Designing a nanobody against Immunity protein 53

The binding site on Immunity protein 53 from Flavobacteriales poses a problem of mixed chemistry. One helix displays acidic, basic and hydrophobic side chains close together, while a neighboring strand offers backbone hydrogen bonds. A binder has to cover the nonpolar surface without burying charges that lack a partner. Every structure and binding effect described here was computed, and none was measured.

Target sequence: MEIIDWIQDWFKGNCDGEWEQREAIQITTSDNPGWELEIDVSNTSLAMITIPWILNENSKDDWYGVKIENQRFSASGDAGKLKFLLGLFRETVEKIEGMDA

Starting nanobody: DVQLVESGGGLVQPGGSLRLSCAASGFTFSDYDMGWFRQAPGKEREFIGAIDDTGKMKFYAVSEWGRFTISRDNSKNTLYLQMNSLRPEDTAVYYCAARDASLTPAERRLQYWGQGTLVTVSS

Residues are numbered sequentially along each chain, not by an antibody scheme. In the starting model, nanobody D33 and D53 formed salt bridges with target K95, while nanobody F37, F47, A50, R99 and L110 surrounded target M99. In CDR2, F59 lay across target I49, I51, T92 and K95. Framework residues Y60 and V62 paired backbone to backbone with target T50 and M48. Each design below was made from the best design so far and compared with it.

Design 1 carried K58E in CDR2 and was predicted to improve binding. Lysine and glutamate alike only grazed target T50, I51, P52 and I54, although nanobody V62 moved its packing from target I49 to T50. These contacts do not explain the benefit of reversing the charge. K58E was carried forward.

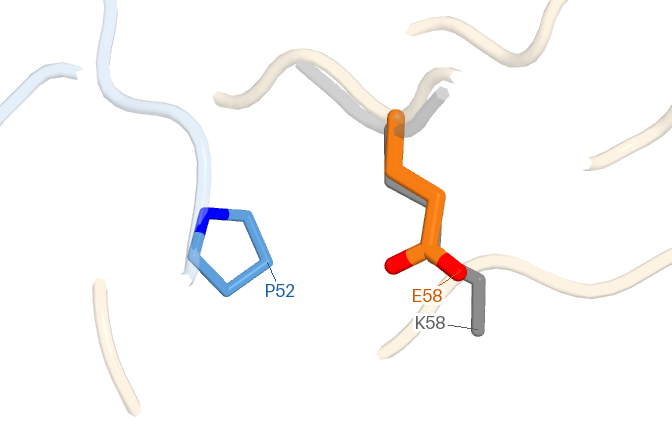
K58E beside target P52, with the old side chain in gray, the new one in orange and the target in blue. Dashes in these pictures mark polar contacts in a single prediction; the text counts only contacts that most of the models share.

Design 2 combined A101Q and R108Y in CDR3, and predicted affinity fell. Position 101 stayed at the fringe of target K95. The tyrosine still rested on target E94 but lacked the arginine's hydrogen bond to its backbone, and nanobody D53 lost its salt bridge with target K95. Those losses may have contributed, though neither mutation was tested alone. Both were dropped.

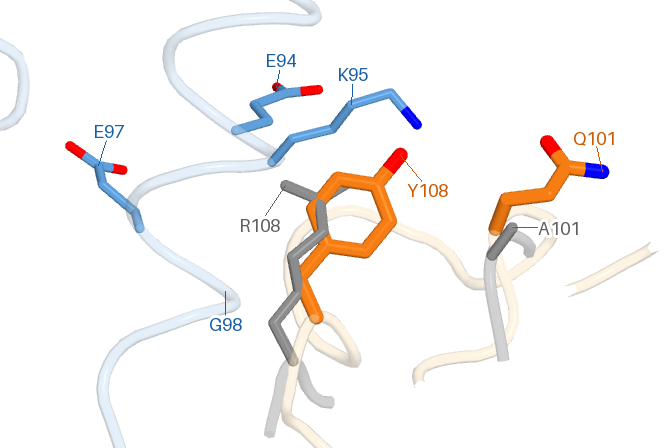
R108Y and A101Q with target E94, K95, E97 and G98.

With D52Y and F59Q in CDR2, design 3 was far less likely to bind, by the model. Nanobody D52 had sat near the like charge of target E91, and F59 had covered target I49, I51, T92, K95 and I96. The variant could not be placed reliably, so its contacts are unknown. Losing an aromatic ring that spanned strand and helix is a plausible cause, but the bulky tyrosine may also have mattered.

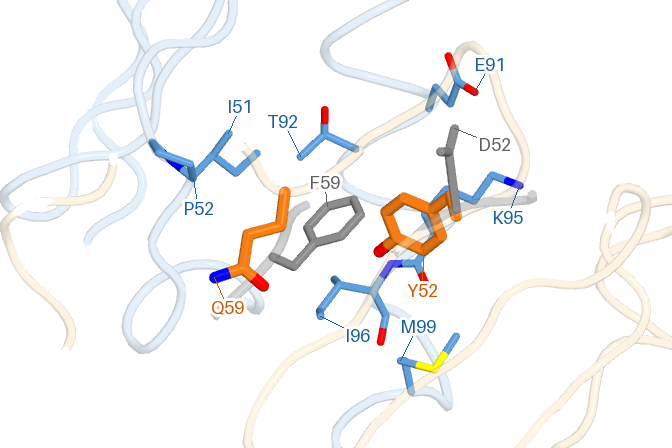
F59Q and D52Y laid onto the earlier pose, near target I51, E91, T92, K95 and I96.

Design 4 introduced E58Y and R99Y, which were predicted to destabilize the complex greatly. Nanobody Y58 made firmer contact with target T50 and P52, but Y99 in CDR3 found no stable partner, whereas arginine had hydrogen bonded to the backbone of target K95 and E97. The nanobody shifted, losing packing against target K95, I96 and M99. Extra contact on the strand apparently could not offset the disruption along the helix.

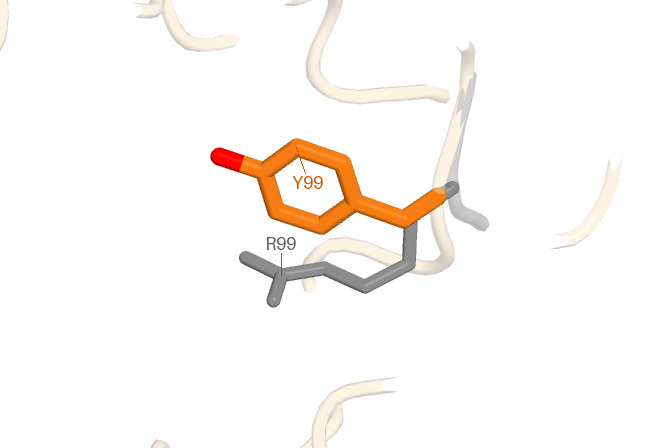
R99Y, with the old binder laid onto the new pose.

F59R and L110I came together in design 5, and predicted affinity fell sharply. No dependable pose emerged. Nanobody F59 had occupied a largely hydrophobic patch, and L110 in CDR3 had touched target M99. A charged arginine seems poorly suited to that patch, although the different branching of isoleucine could have played a part.

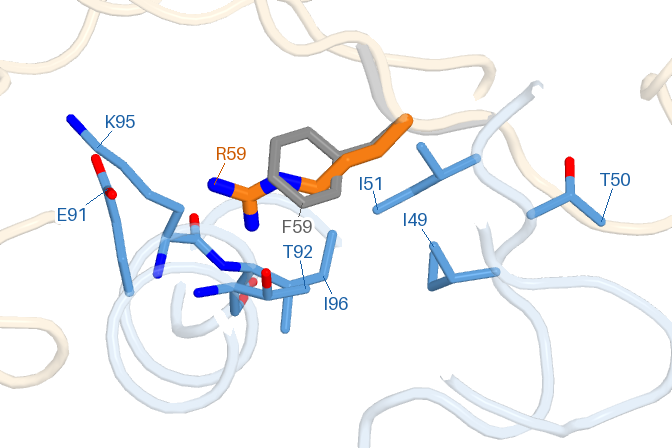
F59R laid onto the earlier pose, among target I49, I51, T92, K95 and I96.

Design 6 made the single CDR3 mutation R108K, which was predicted to be neutral. Lysine preserved both the packing on target E94 and the hydrogen bond to its backbone, while bringing its positive charge near target K95. The two long basic side chains appeared interchangeable here, and design 1 remained the best design so far.

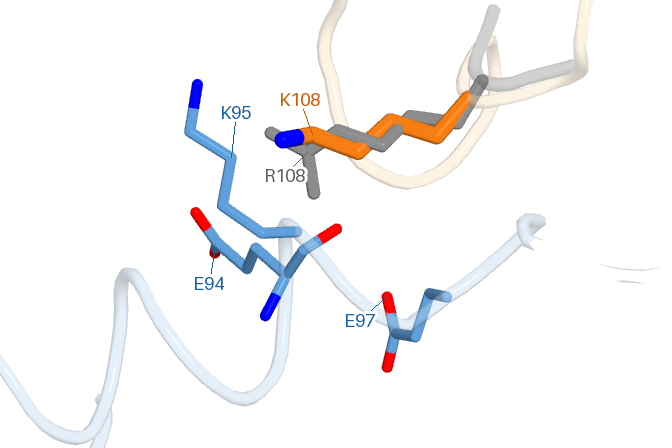
R108K with target E94, K95 and E97.

Design 7 paired M57L with R99Q and was predicted to stabilize the complex. In CDR2, methionine had leaned on target E91 and T92, whereas leucine met target I51, a natural hydrophobic partner. In CDR3, the arginine's hydrogen bonds to the backbone of target K95 and E97 gave way to a glutamine that lay against target G98 and bonded to the backbone of M99. The new contacts seem to have outweighed the withdrawal of nanobody F37 and F47 from target M99. The credit belongs to the pair, and both were kept.

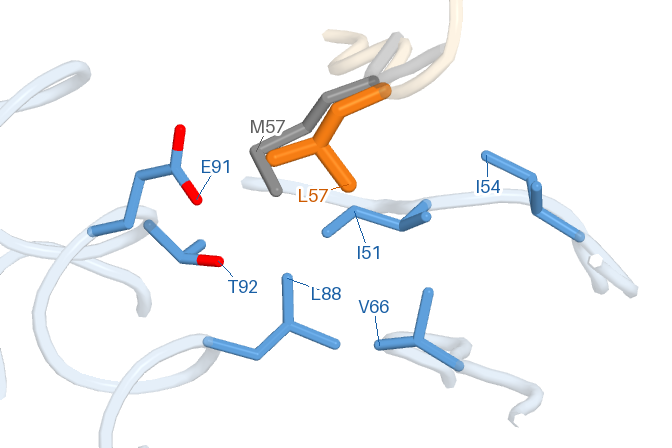
M57L with target I51, I54, V66, L88, E91 and T92.

D33R and Q99Y, in design 8, were predicted to be strongly deleterious. In CDR1, D33 had formed a salt bridge with target K95, while nanobody Q99 had engaged target G98 and M99. The variant's placement was too uncertain to read contacts from. Arginine would be expected to repel the lysine, and tyrosine may have fitted poorly at the end of the helix.

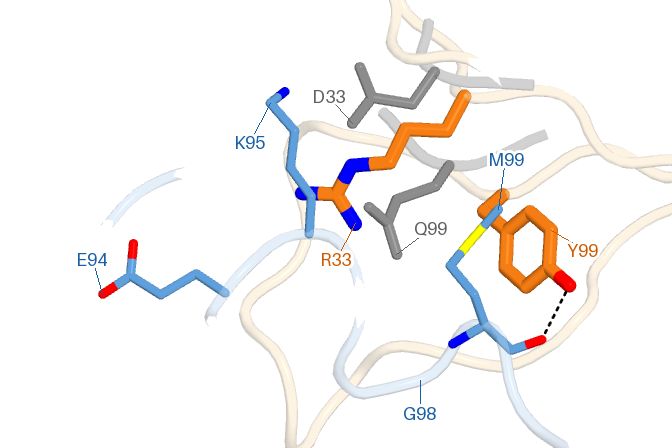
D33R and Q99Y with target E94, K95, G98 and M99.

Design 9, with M34I and L110W, was predicted to impair binding severely. In CDR1, isoleucine lost the methionine's faint contact with target M99. Tryptophan still reached M99, but the interface rearranged: nanobody A50 left that methionine, F47 left target I49 and F59 left target T92, while other contacts formed. The larger ring may have crowded its neighbors, though its effect was not isolated.

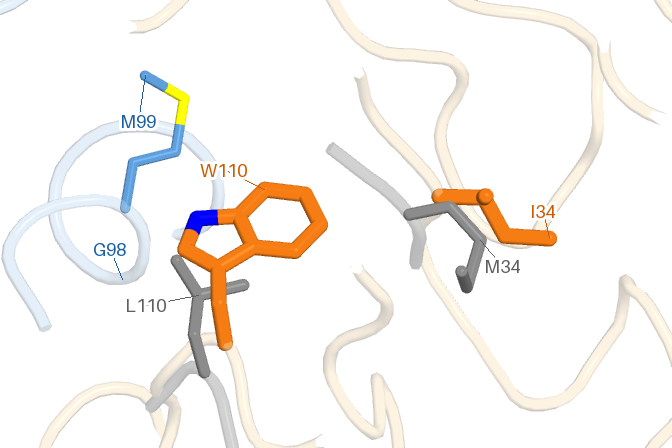
L110W and M34I with target G98 and M99.

Design 10 changed CDR3 with Q99H and P105G, and the model judged it less likely to bind. Histidine only brushed target G98 and lacked the glutamine's hydrogen bond to the backbone of target M99. Glycine gave up the proline's contact with target E94 and may also have loosened the loop. Either change could account for the decline.

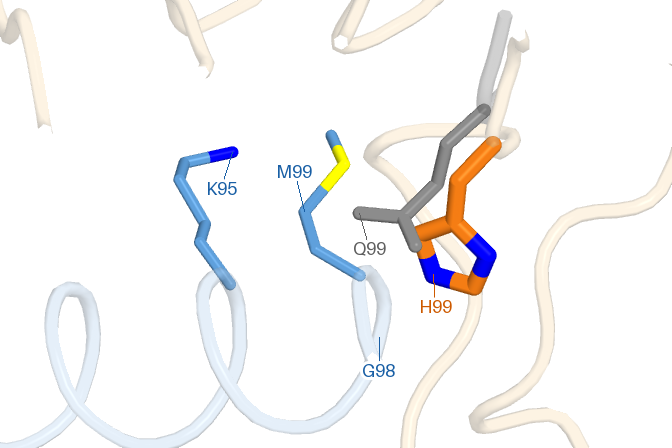
Q99H with target K95, G98 and M99.

In design 11, D33Y and F59R were predicted to destabilize the complex greatly. The model settled on no trustworthy arrangement. One mutation removed an acidic partner of target K95, and the other replaced the ring lying on target I49, I51 and I96 with a charge, so both are plausible causes.

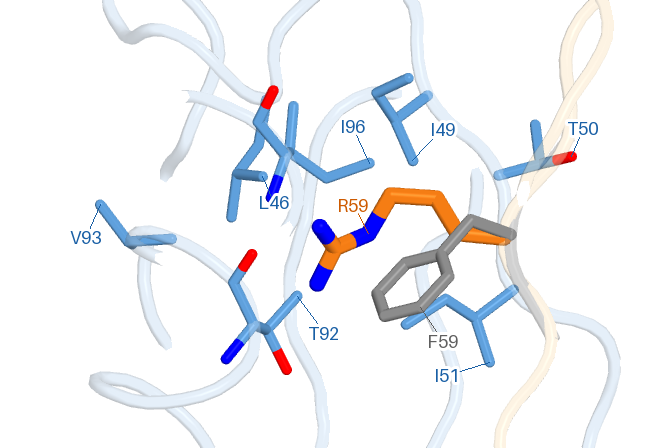
F59R laid onto the earlier pose, near target I49, I51, T92 and I96.

Design 12 tested K56I in CDR2, and predicted affinity stayed about level. Both side chains merely skimmed target I54, N56 and Y64, which suggests a peripheral position. Nanobody Q99 gained a hydrogen bond to the backbone of target K95 without evident benefit. Design 7 remained the best design so far.

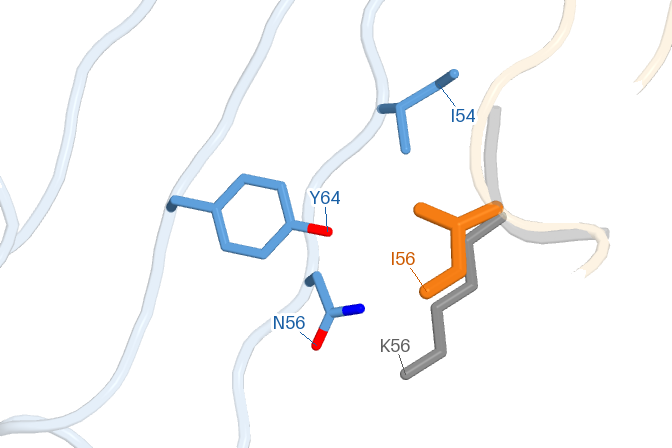
K56I with target I54, N56 and Y64.

Design 13 combined D53E and R108L, and predicted affinity rose. In the parent design, D53 in CDR2 hardly reached target K95, and R108 in CDR3 held its positive charge near that same lysine. The longer glutamate formed a salt bridge with K95, despite approaching target E91, while leucine removed the like-charge pairing and settled against target E94. Nanobody Q99 also bonded to the backbone of target K95. Better charge complementarity around the lysine is a reasonable explanation, and both mutations were carried forward.

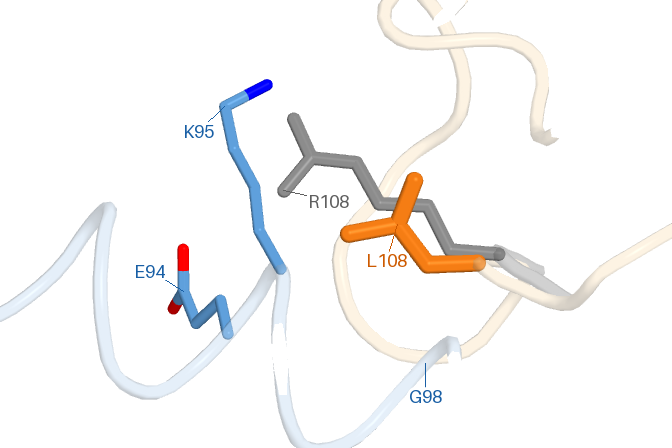
R108L with target E94, K95 and G98.

With D33W and L110F, design 14 was much less likely to bind, by the model. No reliable pose was found. Large aromatic rings replaced both the aspartate paired with target K95 and the leucine beside target M99, so lost charge pairing, crowding or both may have been responsible.

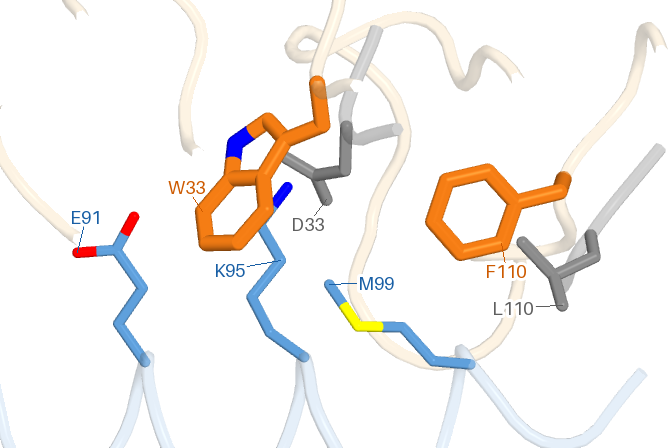
D33W and L110F with target E91, K95 and M99.

Design 15 carried D33I alone, which was predicted to be strongly deleterious. Isoleucine kept contact with target K95 and added contact with M99, but could not form the salt bridge. Nanobody D52 picked up a bridge to the lysine, while Q99 lost its hydrogen bond to the lysine's backbone. This suggests that the location of the acid matters, since neither a substitute bridge nor added hydrophobic contact made up for it.

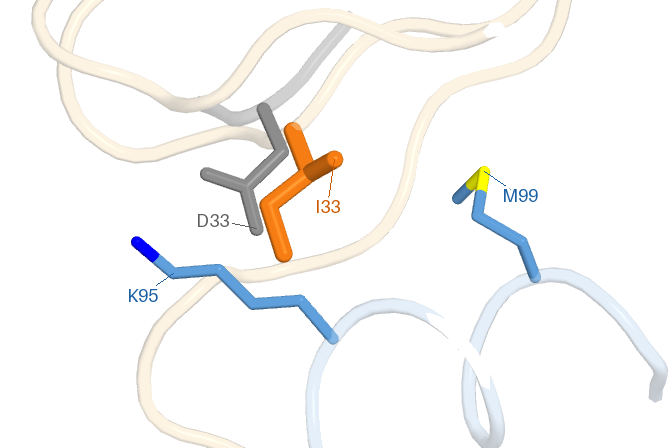
D33I with target K95 and M99.

E53D and A106G, in design 16, left predicted binding essentially unchanged. The shorter acid retained the salt bridge with target K95 and no longer sat close to target E91. Position 106 in CDR3 had no lasting target contact in either form. Either acid thus seemed adequate at nanobody position 53, hinting that R108L mattered more in design 13, though A106G clouds the comparison. Neither new mutation was kept.

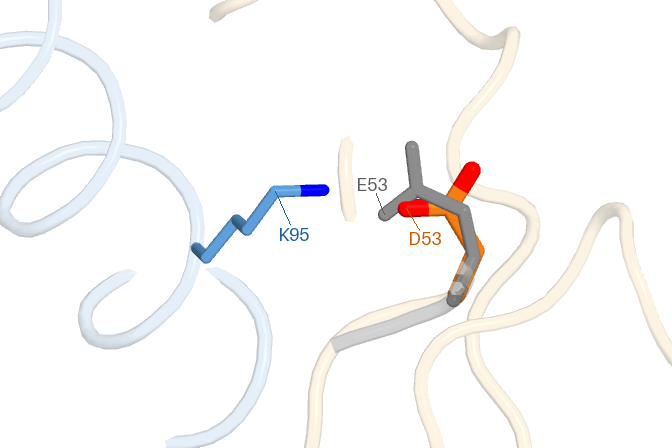
E53D with target K95.

Design 17 joined D33I with Q99E and was predicted to impair binding severely. Isoleucine again touched target K95 and M99, with nanobody D52 taking up a salt bridge to the lysine. Glutamate stayed against target G98 and M99 but lost the glutamine's hydrogen bonds to the target backbone, as expected for a carboxylate that cannot donate to carbonyls. Because D33I alone had already caused a large predicted loss, the cost of Q99E is unclear.

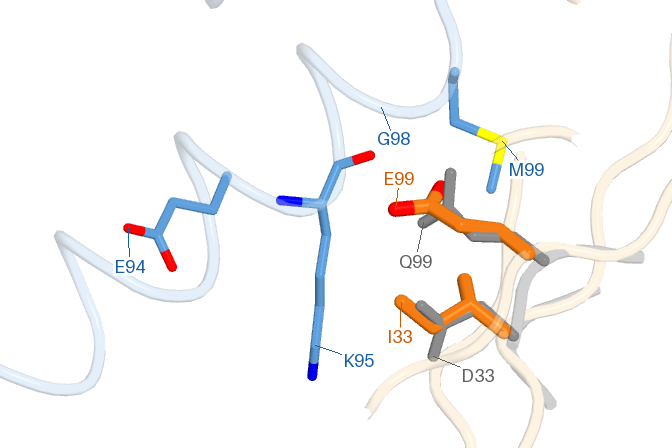
Q99E and D33I with target E94, K95, G98 and M99.

The best design overall was design 13, carrying D53E, M57L, K58E, R99Q and R108L. It was predicted to bind far better than the starting nanobody, and its interface was modelled with confidence.

Final nanobody: DVQLVESGGGLVQPGGSLRLSCAASGFTFSDYDMGWFRQAPGKEREFIGAIDETGKLEFYAVSEWGRFTISRDNSKNTLYLQMNSLRPEDTAVYYCAAQDASLTPAELRLQYWGQGTLVTVSS

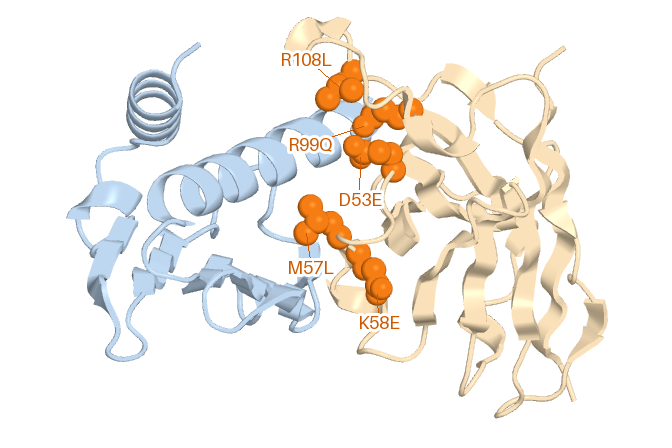
The final complex, with the target in pale blue, the nanobody in pale orange and side chains that differ from the start as orange spheres.

The predictions favor a binder that meets target K95 with acidic side chains. The clearest case is aspartate at nanobody position 33, supported by either aspartate or glutamate at 53. They also favor phenylalanine at nanobody 59 across target I49, I51, T92 and I96, next to the backbone pairing of nanobody Y60 and V62 with target T50 and M48. At the end of the helix, the preferred nanobody had glutamine at 99 to donate hydrogen bonds to the target backbone, A50 and L110 against target M99, and P105 and L108 against target E94. In CDR2, it had leucine at 57, finally resting on target L88, and glutamate at 58, whose predicted benefit the contacts left unexplained.

The predictions argue against replacing the acid at nanobody 33, putting a polar or charged residue at 59, placing an aromatic ring at 99 or 110, or restoring lysine at 58. The preferences at 33 and 58 have support from single mutations, while the others come from paired changes and are less certain.